# A nanobody against a Sphingobacterium LytTR-type domain

## The starting design

The target was an HTH LytTR-type domain-containing protein from Sphingobacterium sp., possibly just one domain of it, and the binder was a 124-residue nanobody (VHH).

Target sequence: MEESMLLRAKQLPEQDHIIVNVEYKKTKIFLHEISYIEGLKDYVKIYLVDRESPLLTRSNLRGMEKILPTVDFLRIHNSFIVNKNRIEQVGQSKLTLPETALPIGKKYIKNIEQFI

Starting nanobody: QVQLVESGGGLVQAGGSLRLSCAASRRDDSILVMAWFRQAPGKEREFVAKISLLSDSTTYGDSVKGRFTISRDKGKNTVYLQMDSLKPEDTAVYYCAAGNTLRDVENAERYKYWGQGTQVTVSS

Folding the sequences together gives this model.
Amino acid sequence: MEESMLLRAKQLPEQDHIIVNVEYKKTKIFLHEISYIEGLKDYVKIYLVDRESPLLTRSNLRGMEKILPTVDFLRIHNSFIVNKNRIEQVGQSKLTLPETALPIGKKYIKNIEQFI
Amino acid sequence: QVQLVESGGGLVQAGGSLRLSCAASRRDDSILVMAWFRQAPGKEREFVAKISLLSDSTTYGDSVKGRFTISRDKGKNTVYLQMDSLKPEDTAVYYCAAGNTLRDVENAERYKYWGQGTQVTVSS
């Protein structure tokens, strides 16, 4: 029972969404819909593929890192987490996504090198 | 388009030192790695050293570890190869190369831009 339960838990499907509060409503967001996340003082902006306006939720990037799988998401700057599948080009100072370019923070260079 | 120009090659006695320079004609944010390769007559091109333009991390070929040092000057878009304790086996044309990936950096095919080369001759 003990080892069998652990094996079944290890075989669970990978996470495909997060749930956050947007305008006081629990909102389901599929991971593949997320392009990048911008951290502000008291909240984060979650930028979605093919949507001009981001979703806002009270959190910070450390909190977002705890709920986002590291296999899919990469912290690149004090203010940014990106979806690894959205990265088109890695530069010395910036990452290029289909809709924008985001700065690379010095503290996060090793994360970038491990990814590429 | 980036052009790479090597300098600093020449004739030196075994045990001596030489410093190569590689100047890039312009900054290109997409270039992530610069490297030195060498080719002796009748031999295949051999990886010598690389430096990451992202983190300054370095890697050396086994035959030069402990004797050669790669470095760079960000302000001048210039990479250097300090070669100490030179041996006759180090005689070769040394090429500067630049690429946009940090994967498989010892493989010459990963590099998009190449200099013309500078001759280093180490006499016994």

Residues are numbered sequentially along each chain, without an antibody numbering scheme. All structures were predicted, and every effect reported here came from a computed assessment of the interface rather than a measurement.

The nanobody's CDR1 lay along target residues Val90 to Ser93, where a strand runs into a loop, with Asp28, Asp29 and Ile31 hydrogen bonding to target Gln92. In CDR2, Ser52 and Ser55 hydrogen bonded to Glu113 on a target helix, while Leu54 reached from target Gln92 to that helix. CDR3 met target Ile116 through Leu102 and Arg103. Each variant carried one substitution in the current lead, the best design up to that point.

## Nonpolar contacts in CDR3 and CDR1

The first variant, Leu102Ser, replaced a CDR3 leucine that rested against target Glu113 and Ile116. In predicted binding, it was on par with the starting design, which remained the lead. The serine still touched Ile116 and hydrogen bonded to the Glu113 backbone, while binder Asp29 lost its bonds to target Ser93 and binder Ser55 lost its backbone bond to Glu113. The new polar contact may have offset these losses.

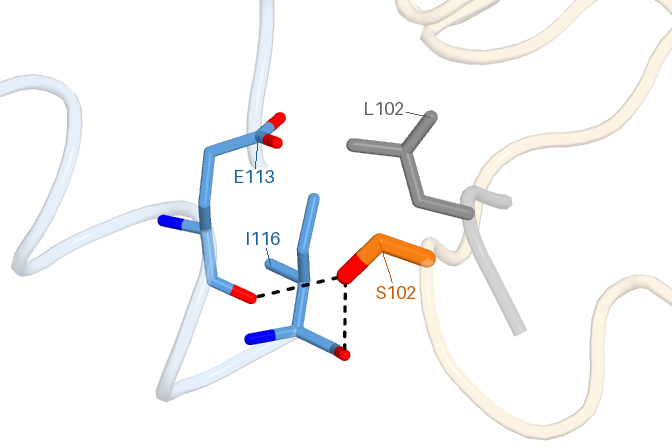
Leu102Ser beside target Glu113 and Ile116, with the old side chain in gray, the new one in orange and target residues in blue. The close-ups each come from a single predicted structure, whose polar contacts are dashed; the text follows the consensus of the predictions, so the two can differ.

Leu32Ile altered a CDR1 residue lying against target Val90, Gly91 and Gln92. The predicted result was a gain in binding, and this variant became the current lead. The isoleucine touched only Gly91, and nearby binder Ser30 came into contact with target Gln89. Since position 32 itself touched less, the benefit may have come from the β-branched side chain seating the loop differently.

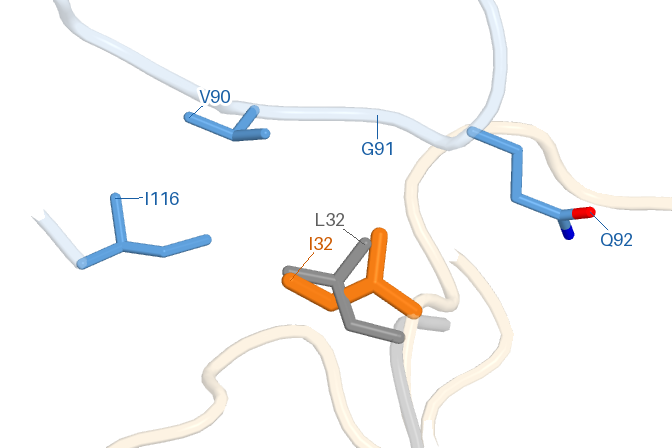
Leu32Ile with target Val90, Gly91, Gln92 and Ile116.

## Around target Gln92 and Glu113

Leu54Ser put a small polar residue in place of the CDR2 leucine, which in the current lead touched target Gln92 and Glu113. When modelled, it appeared to impair binding severely and was dropped. The variant could not be placed on the target with confidence. Serine probably left unfilled the space between the target's loop and helix.

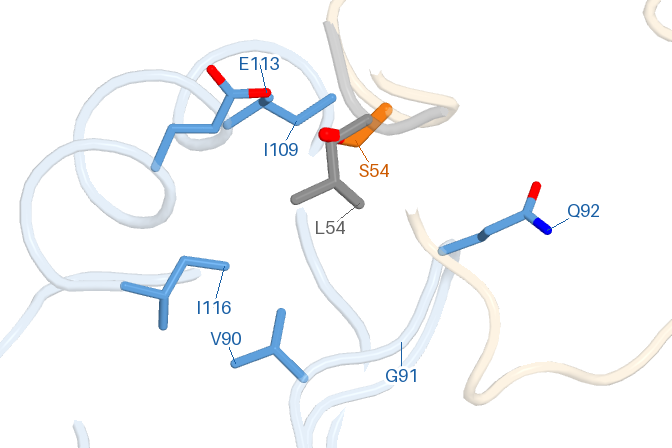
Leu54Ser laid onto the earlier design's pose, with target residues including Gln92, Ile109 and Glu113.

Next door, Leu53Arg replaced a leucine whose only partner was target Gln92. With this substitution, the nanobody was predicted to rank far below the current lead as a binder. No reliable binding arrangement emerged. A long, charged side chain may have been hard to accommodate beside Gln92, or may have disturbed CDR2 itself.

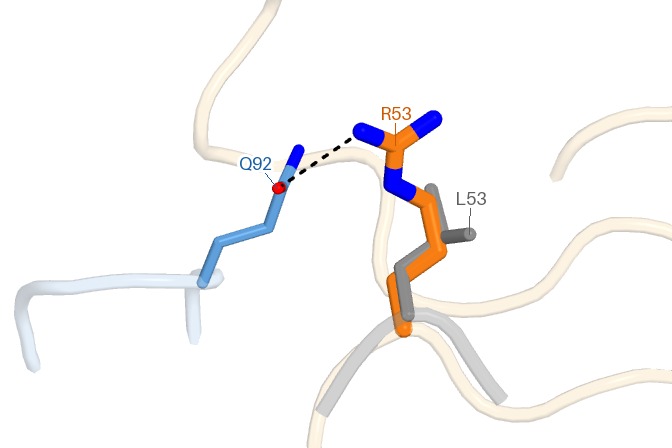
Leu53Arg next to target Gln92.

Asp29Gly removed a CDR1 side chain that lay against target Gly91 to Ser93 and hydrogen bonded to the Ser93 side chain and the backbone from Gln92 to Lys94. The substitution was expected to weaken the complex greatly and was not kept. The model found no convincing placement. A carboxylate is well suited to accepting bonds from a loop's backbone NH groups, and glycine presumably gave up that anchor while loosening CDR1.

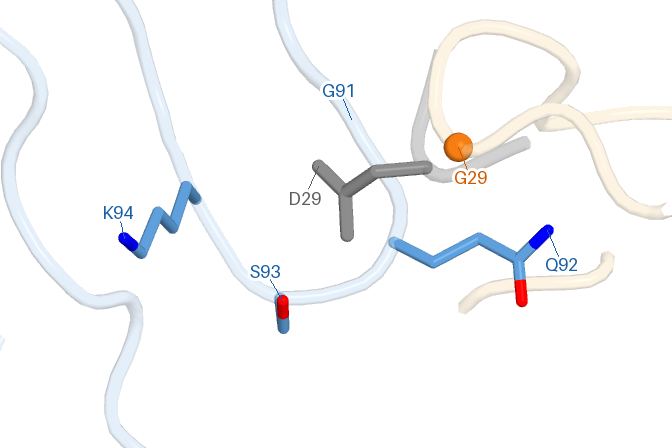
Asp29Gly at the target stretch of Gly91, Gln92, Ser93 and Lys94.

Leu54Phe enlarged the CDR2 leucine that sat against target Gln92 and Glu113. With it in place, the binder fell far short of the current lead in predicted binding. The ring nevertheless reached target Val90, Ile104, Ile109, Ile112, Glu113 and Ile116. These largely hydrophobic contacts did not explain the loss. Taken with the serine result, it suggested that the site needed leucine's particular size and shape.

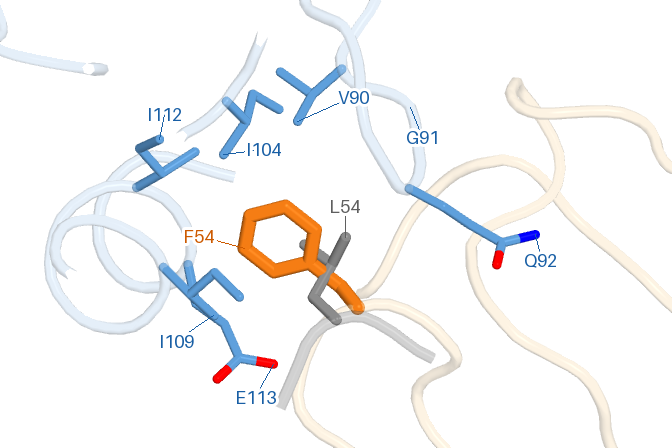
Leu54Phe among target residues including Val90, Ile104, Ile109, Ile112 and Glu113.

Ser52Glu replaced a CDR2 hydroxyl that hydrogen bonded to target Glu113. In predicted binding, the variant was far inferior to the current lead. Its position on the target was left uncertain. The likely cause was loss of a small hydrogen bond donor, perhaps made worse by setting one negative charge beside another.

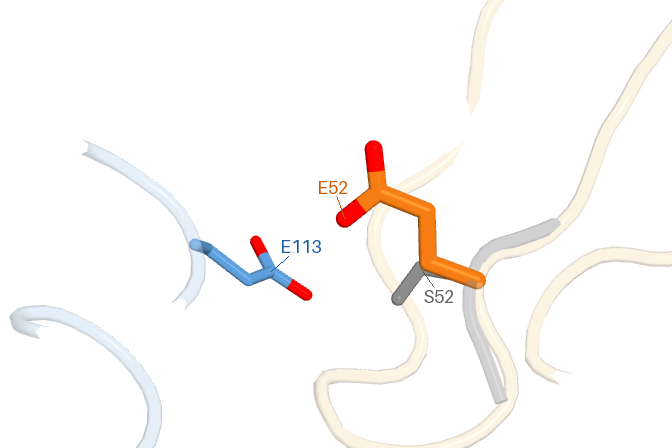
Ser52Glu laid onto the earlier design's pose, facing target Glu113.

## The target's strands, the CDR2 leucine and the CDR3 rim

Ser30Trp introduced a large aromatic side chain into CDR1, where the serine had touched only target Gln89. The computed verdict on binding was a gain, and the variant became the current lead. Tryptophan spread over target Gln89, Val90, Gly91, Lys94, Leu95 and Thr96. Elsewhere, binder Ser57 gained a hydrogen bond to target Glu113, and binder Leu53 lost touch with target Gln92. The flat indole probably helped by covering strand surface that serine could not reach, aided by the absence of a side chain at Gly91.

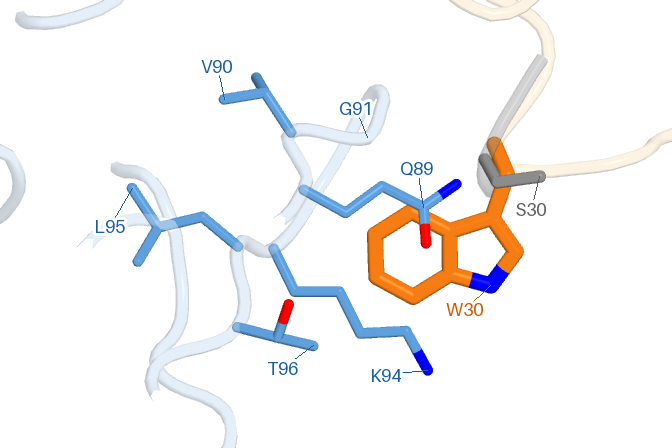
Ser30Trp against target Gln89, Val90, Gly91, Lys94, Leu95 and Thr96.

Ala108Glu added a charge at a CDR3 position with no steady target contact. In the model, it appeared to leave binding essentially unaffected, and the lead stayed as it was. The glutamate found no lasting partner either, probably because it was too far from the target.

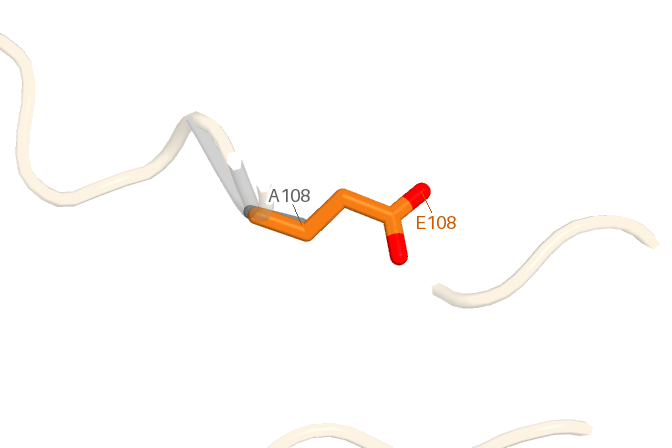
Ala108Glu, with no target residue close enough to be drawn.

Leu54Arg placed a positive charge at the CDR2 leucine, which in this lead touched target Gln92. The resulting nanobody was predicted to rank far below the current lead as a binder, and the model could not settle on how it bound. Although target Glu113 was nearby, much of the surrounding surface was hydrophobic. Like serine and phenylalanine, arginine apparently could not reproduce leucine's fit.

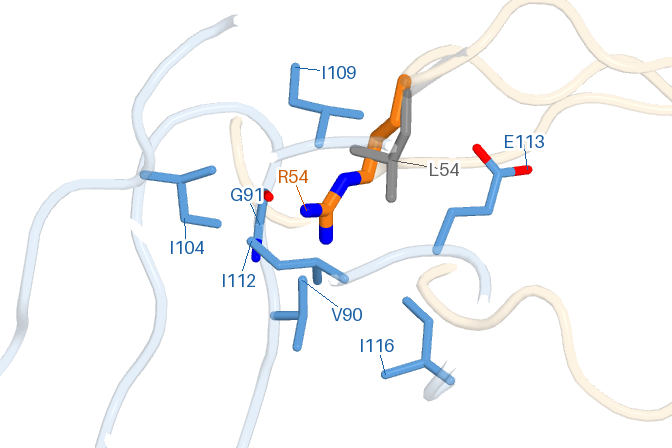
Leu54Arg laid onto the earlier design's pose, with target residues including Val90, Ile104, Ile109, Ile112, Glu113 and Ile116.

Arg103Asp reversed the charge of a CDR3 residue that by then only grazed target Ile116. It was expected to strengthen the complex, and the variant became the current lead. The aspartate made no steady target contact, and binder Ser57 lost its hydrogen bond to target Glu113, so the contacts did not account for the gain. An effect on the shape of CDR3 or on longer-range electrostatics was possible.

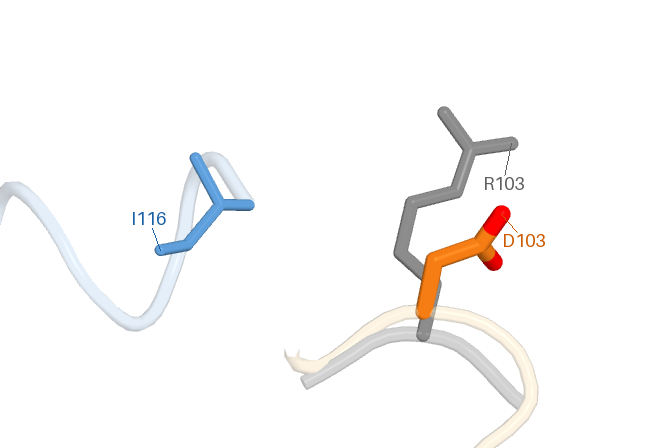
Arg103Asp near target Ile116.

Ala108Glu was then tried in this new background, where the alanine still had no steady partner on the target. The variant roughly matched the current lead in predicted binding and was not carried forward. The glutamate again stayed out of the interface, which suggested that the position mattered little to the target.

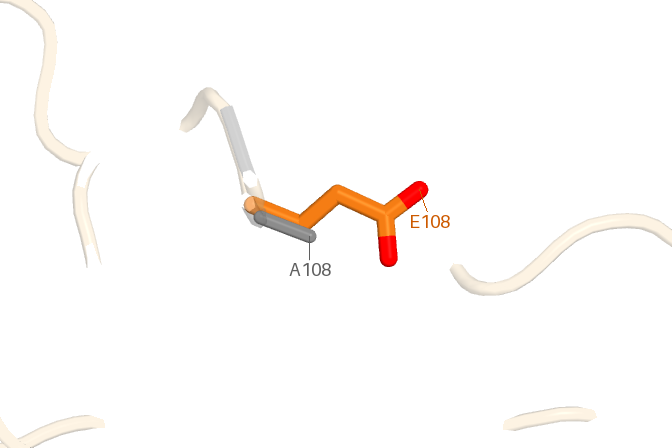
Ala108Glu in the later background, with no target residue near enough to be shown.

## Polar side chains in the three loops

Ser55Asn swapped a CDR2 hydroxyl, hydrogen bonded to target Glu113, for an amide. In predicted binding, this made the nanobody far inferior to the current lead. No dependable model of the complex resulted. Asparagine can also donate hydrogen bonds, so its greater bulk and different geometry were the likelier problem.

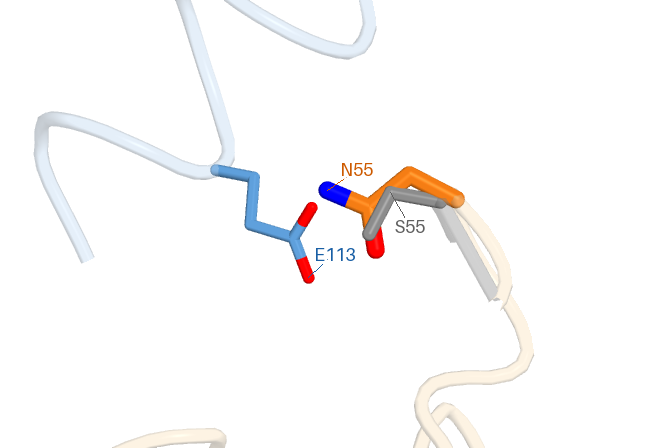
Ser55Asn laid onto the earlier design's pose, beside target Glu113.

Asp29Asn kept the size of the CDR1 aspartate but removed its charge. The aspartate had lain against target Gln92 and Ser93, hydrogen bonding to the backbone of both and to the Ser93 side chain. The prediction for binding was a large loss, and the substitution was discarded. As with glycine, the binder had no well-defined placement. Together, the two variants suggested that this loop needed the carboxylate itself, since an amide trades an accepting oxygen for a donor.

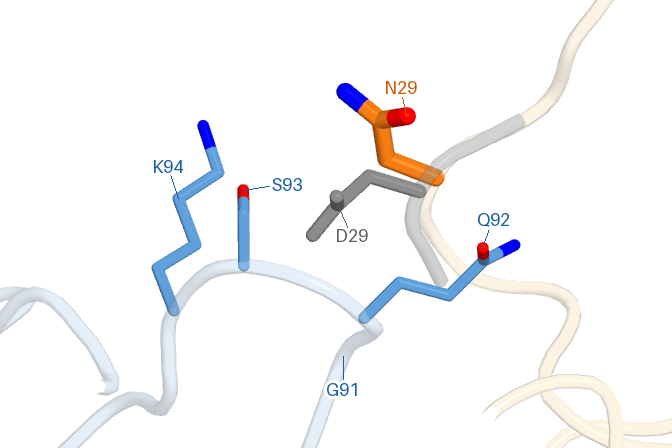
Asp29Asn laid onto the earlier design's pose, with target Gly91, Gln92, Ser93 and Lys94.

Asn107Ser shortened a CDR3 residue that had no steady contact with the target. Modelled binding appeared about the same, and the lead was retained. The serine also stayed clear of the target, as might be expected outside the interface. Binder Trp30 lost its contact with target Leu95, at no evident cost.

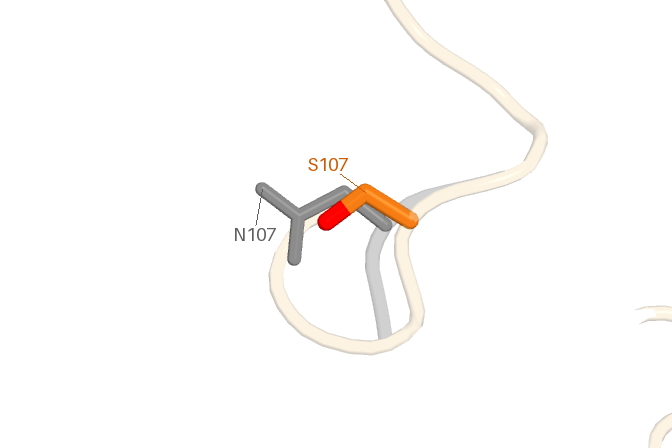
Asn107Ser, with no target residue within drawing distance.

Ser52Pro put a rigid ring in place of the CDR2 serine that hydrogen bonded to target Glu113. The variant was predicted to rank far below the current lead as a binder. Proline had no steady target contact, and binder Ser55 came to rest against Glu113 while binder Leu102 lost contact with it. Both proline and glutamate lacked the serine's hydroxyl, which pointed to that bond as important, though proline may also have distorted the loop.

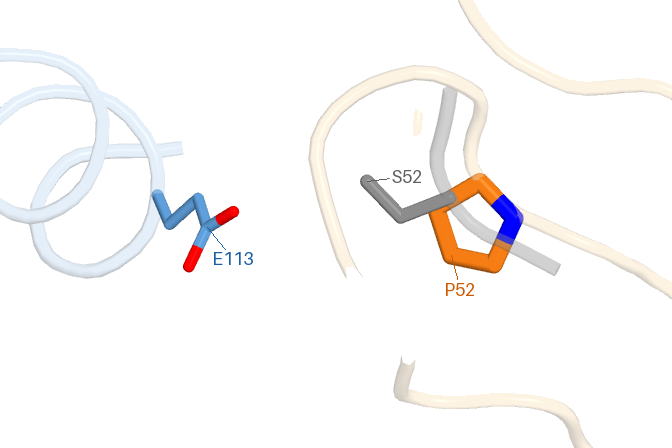
Ser52Pro near target Glu113.

Asn100Met gave a longer, nonpolar side chain to a CDR3 position that just brushed target Gln89. It was expected to leave the strength of the complex about unchanged and was not adopted. Methionine made only glancing contact with target Gln89 and Val90, probably burying too little surface to matter.

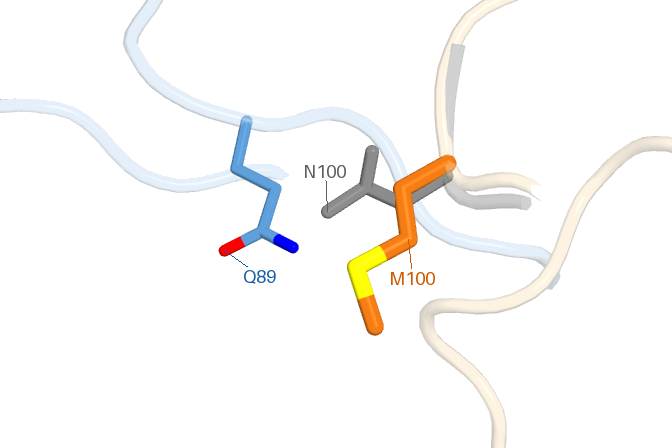
Asn100Met near target Gln89.

Ser57Asn changed a CDR2 residue in marginal contact with target Glu113. With it in place, the binder matched the current lead in predicted binding, and the serine was kept. The asparagine did hydrogen bond to Glu113. That bond may have added little because binder Ser52 and Ser55 already served the same carboxylate.

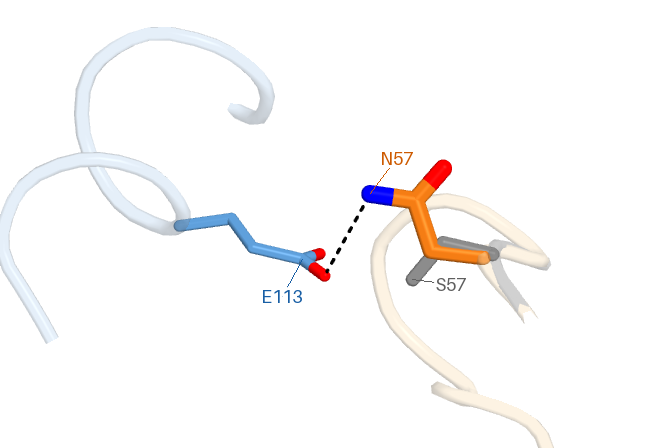
Ser57Asn beside target Glu113.

## The final complex

The best design overall carried Leu32Ile, Ser30Trp and Arg103Asp. Its predicted binding was far better than that of the starting nanobody, although the modelled interface was only moderately confident.

Final nanobody: QVQLVESGGGLVQAGGSLRLSCAASRRDDWIIVMAWFRQAPGKEREFVAKISLLSDSTTYGDSVKGRFTISRDKGKNTVYLQMDSLKPEDTAVYYCAAGNTLDDVENAERYKYWGQGTQVTVSS

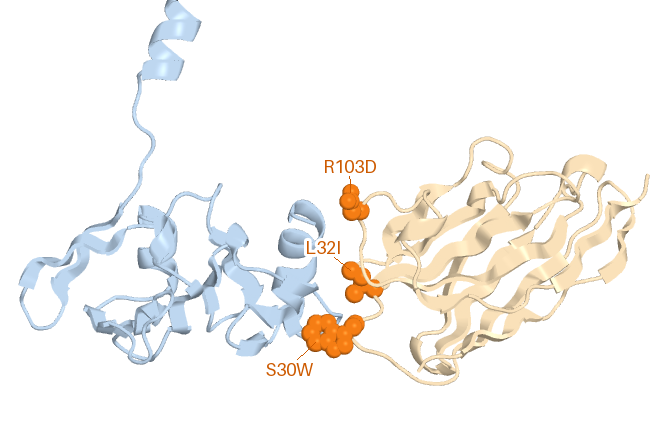
The whole final complex, with the target in pale blue, the binder in pale orange and the side chains that differ from the start as orange spheres.

## What the target wants from a binder

At the target's Gln92–Ser93 loop, the predictions favored a carboxylate at binder position 29, supported by backbone hydrogen bonds from binder Asp28 and Ile31. On the adjoining strands they favored a broad aromatic side chain, tryptophan, at position 30, with isoleucine at 32 against target Gly91. At target Glu113 they favored the small hydroxyls of binder Ser52 and Ser55. Between the loop and helix, binder Leu54 was preferred to smaller, aromatic and charged alternatives.

The predictions argued against removing the charge at binder position 29, replacing Ser52, Ser55 or Leu54, or putting arginine at 53. They preferred aspartate to arginine at 103, for reasons the contacts left unclear, and tolerated the substitutions tried at 57, 100, 102, 107 and 108. Extra contacts alone did not ensure better predicted binding, which gained most clearly from new contact when it covered the target's strands and kept the polar anchors intact.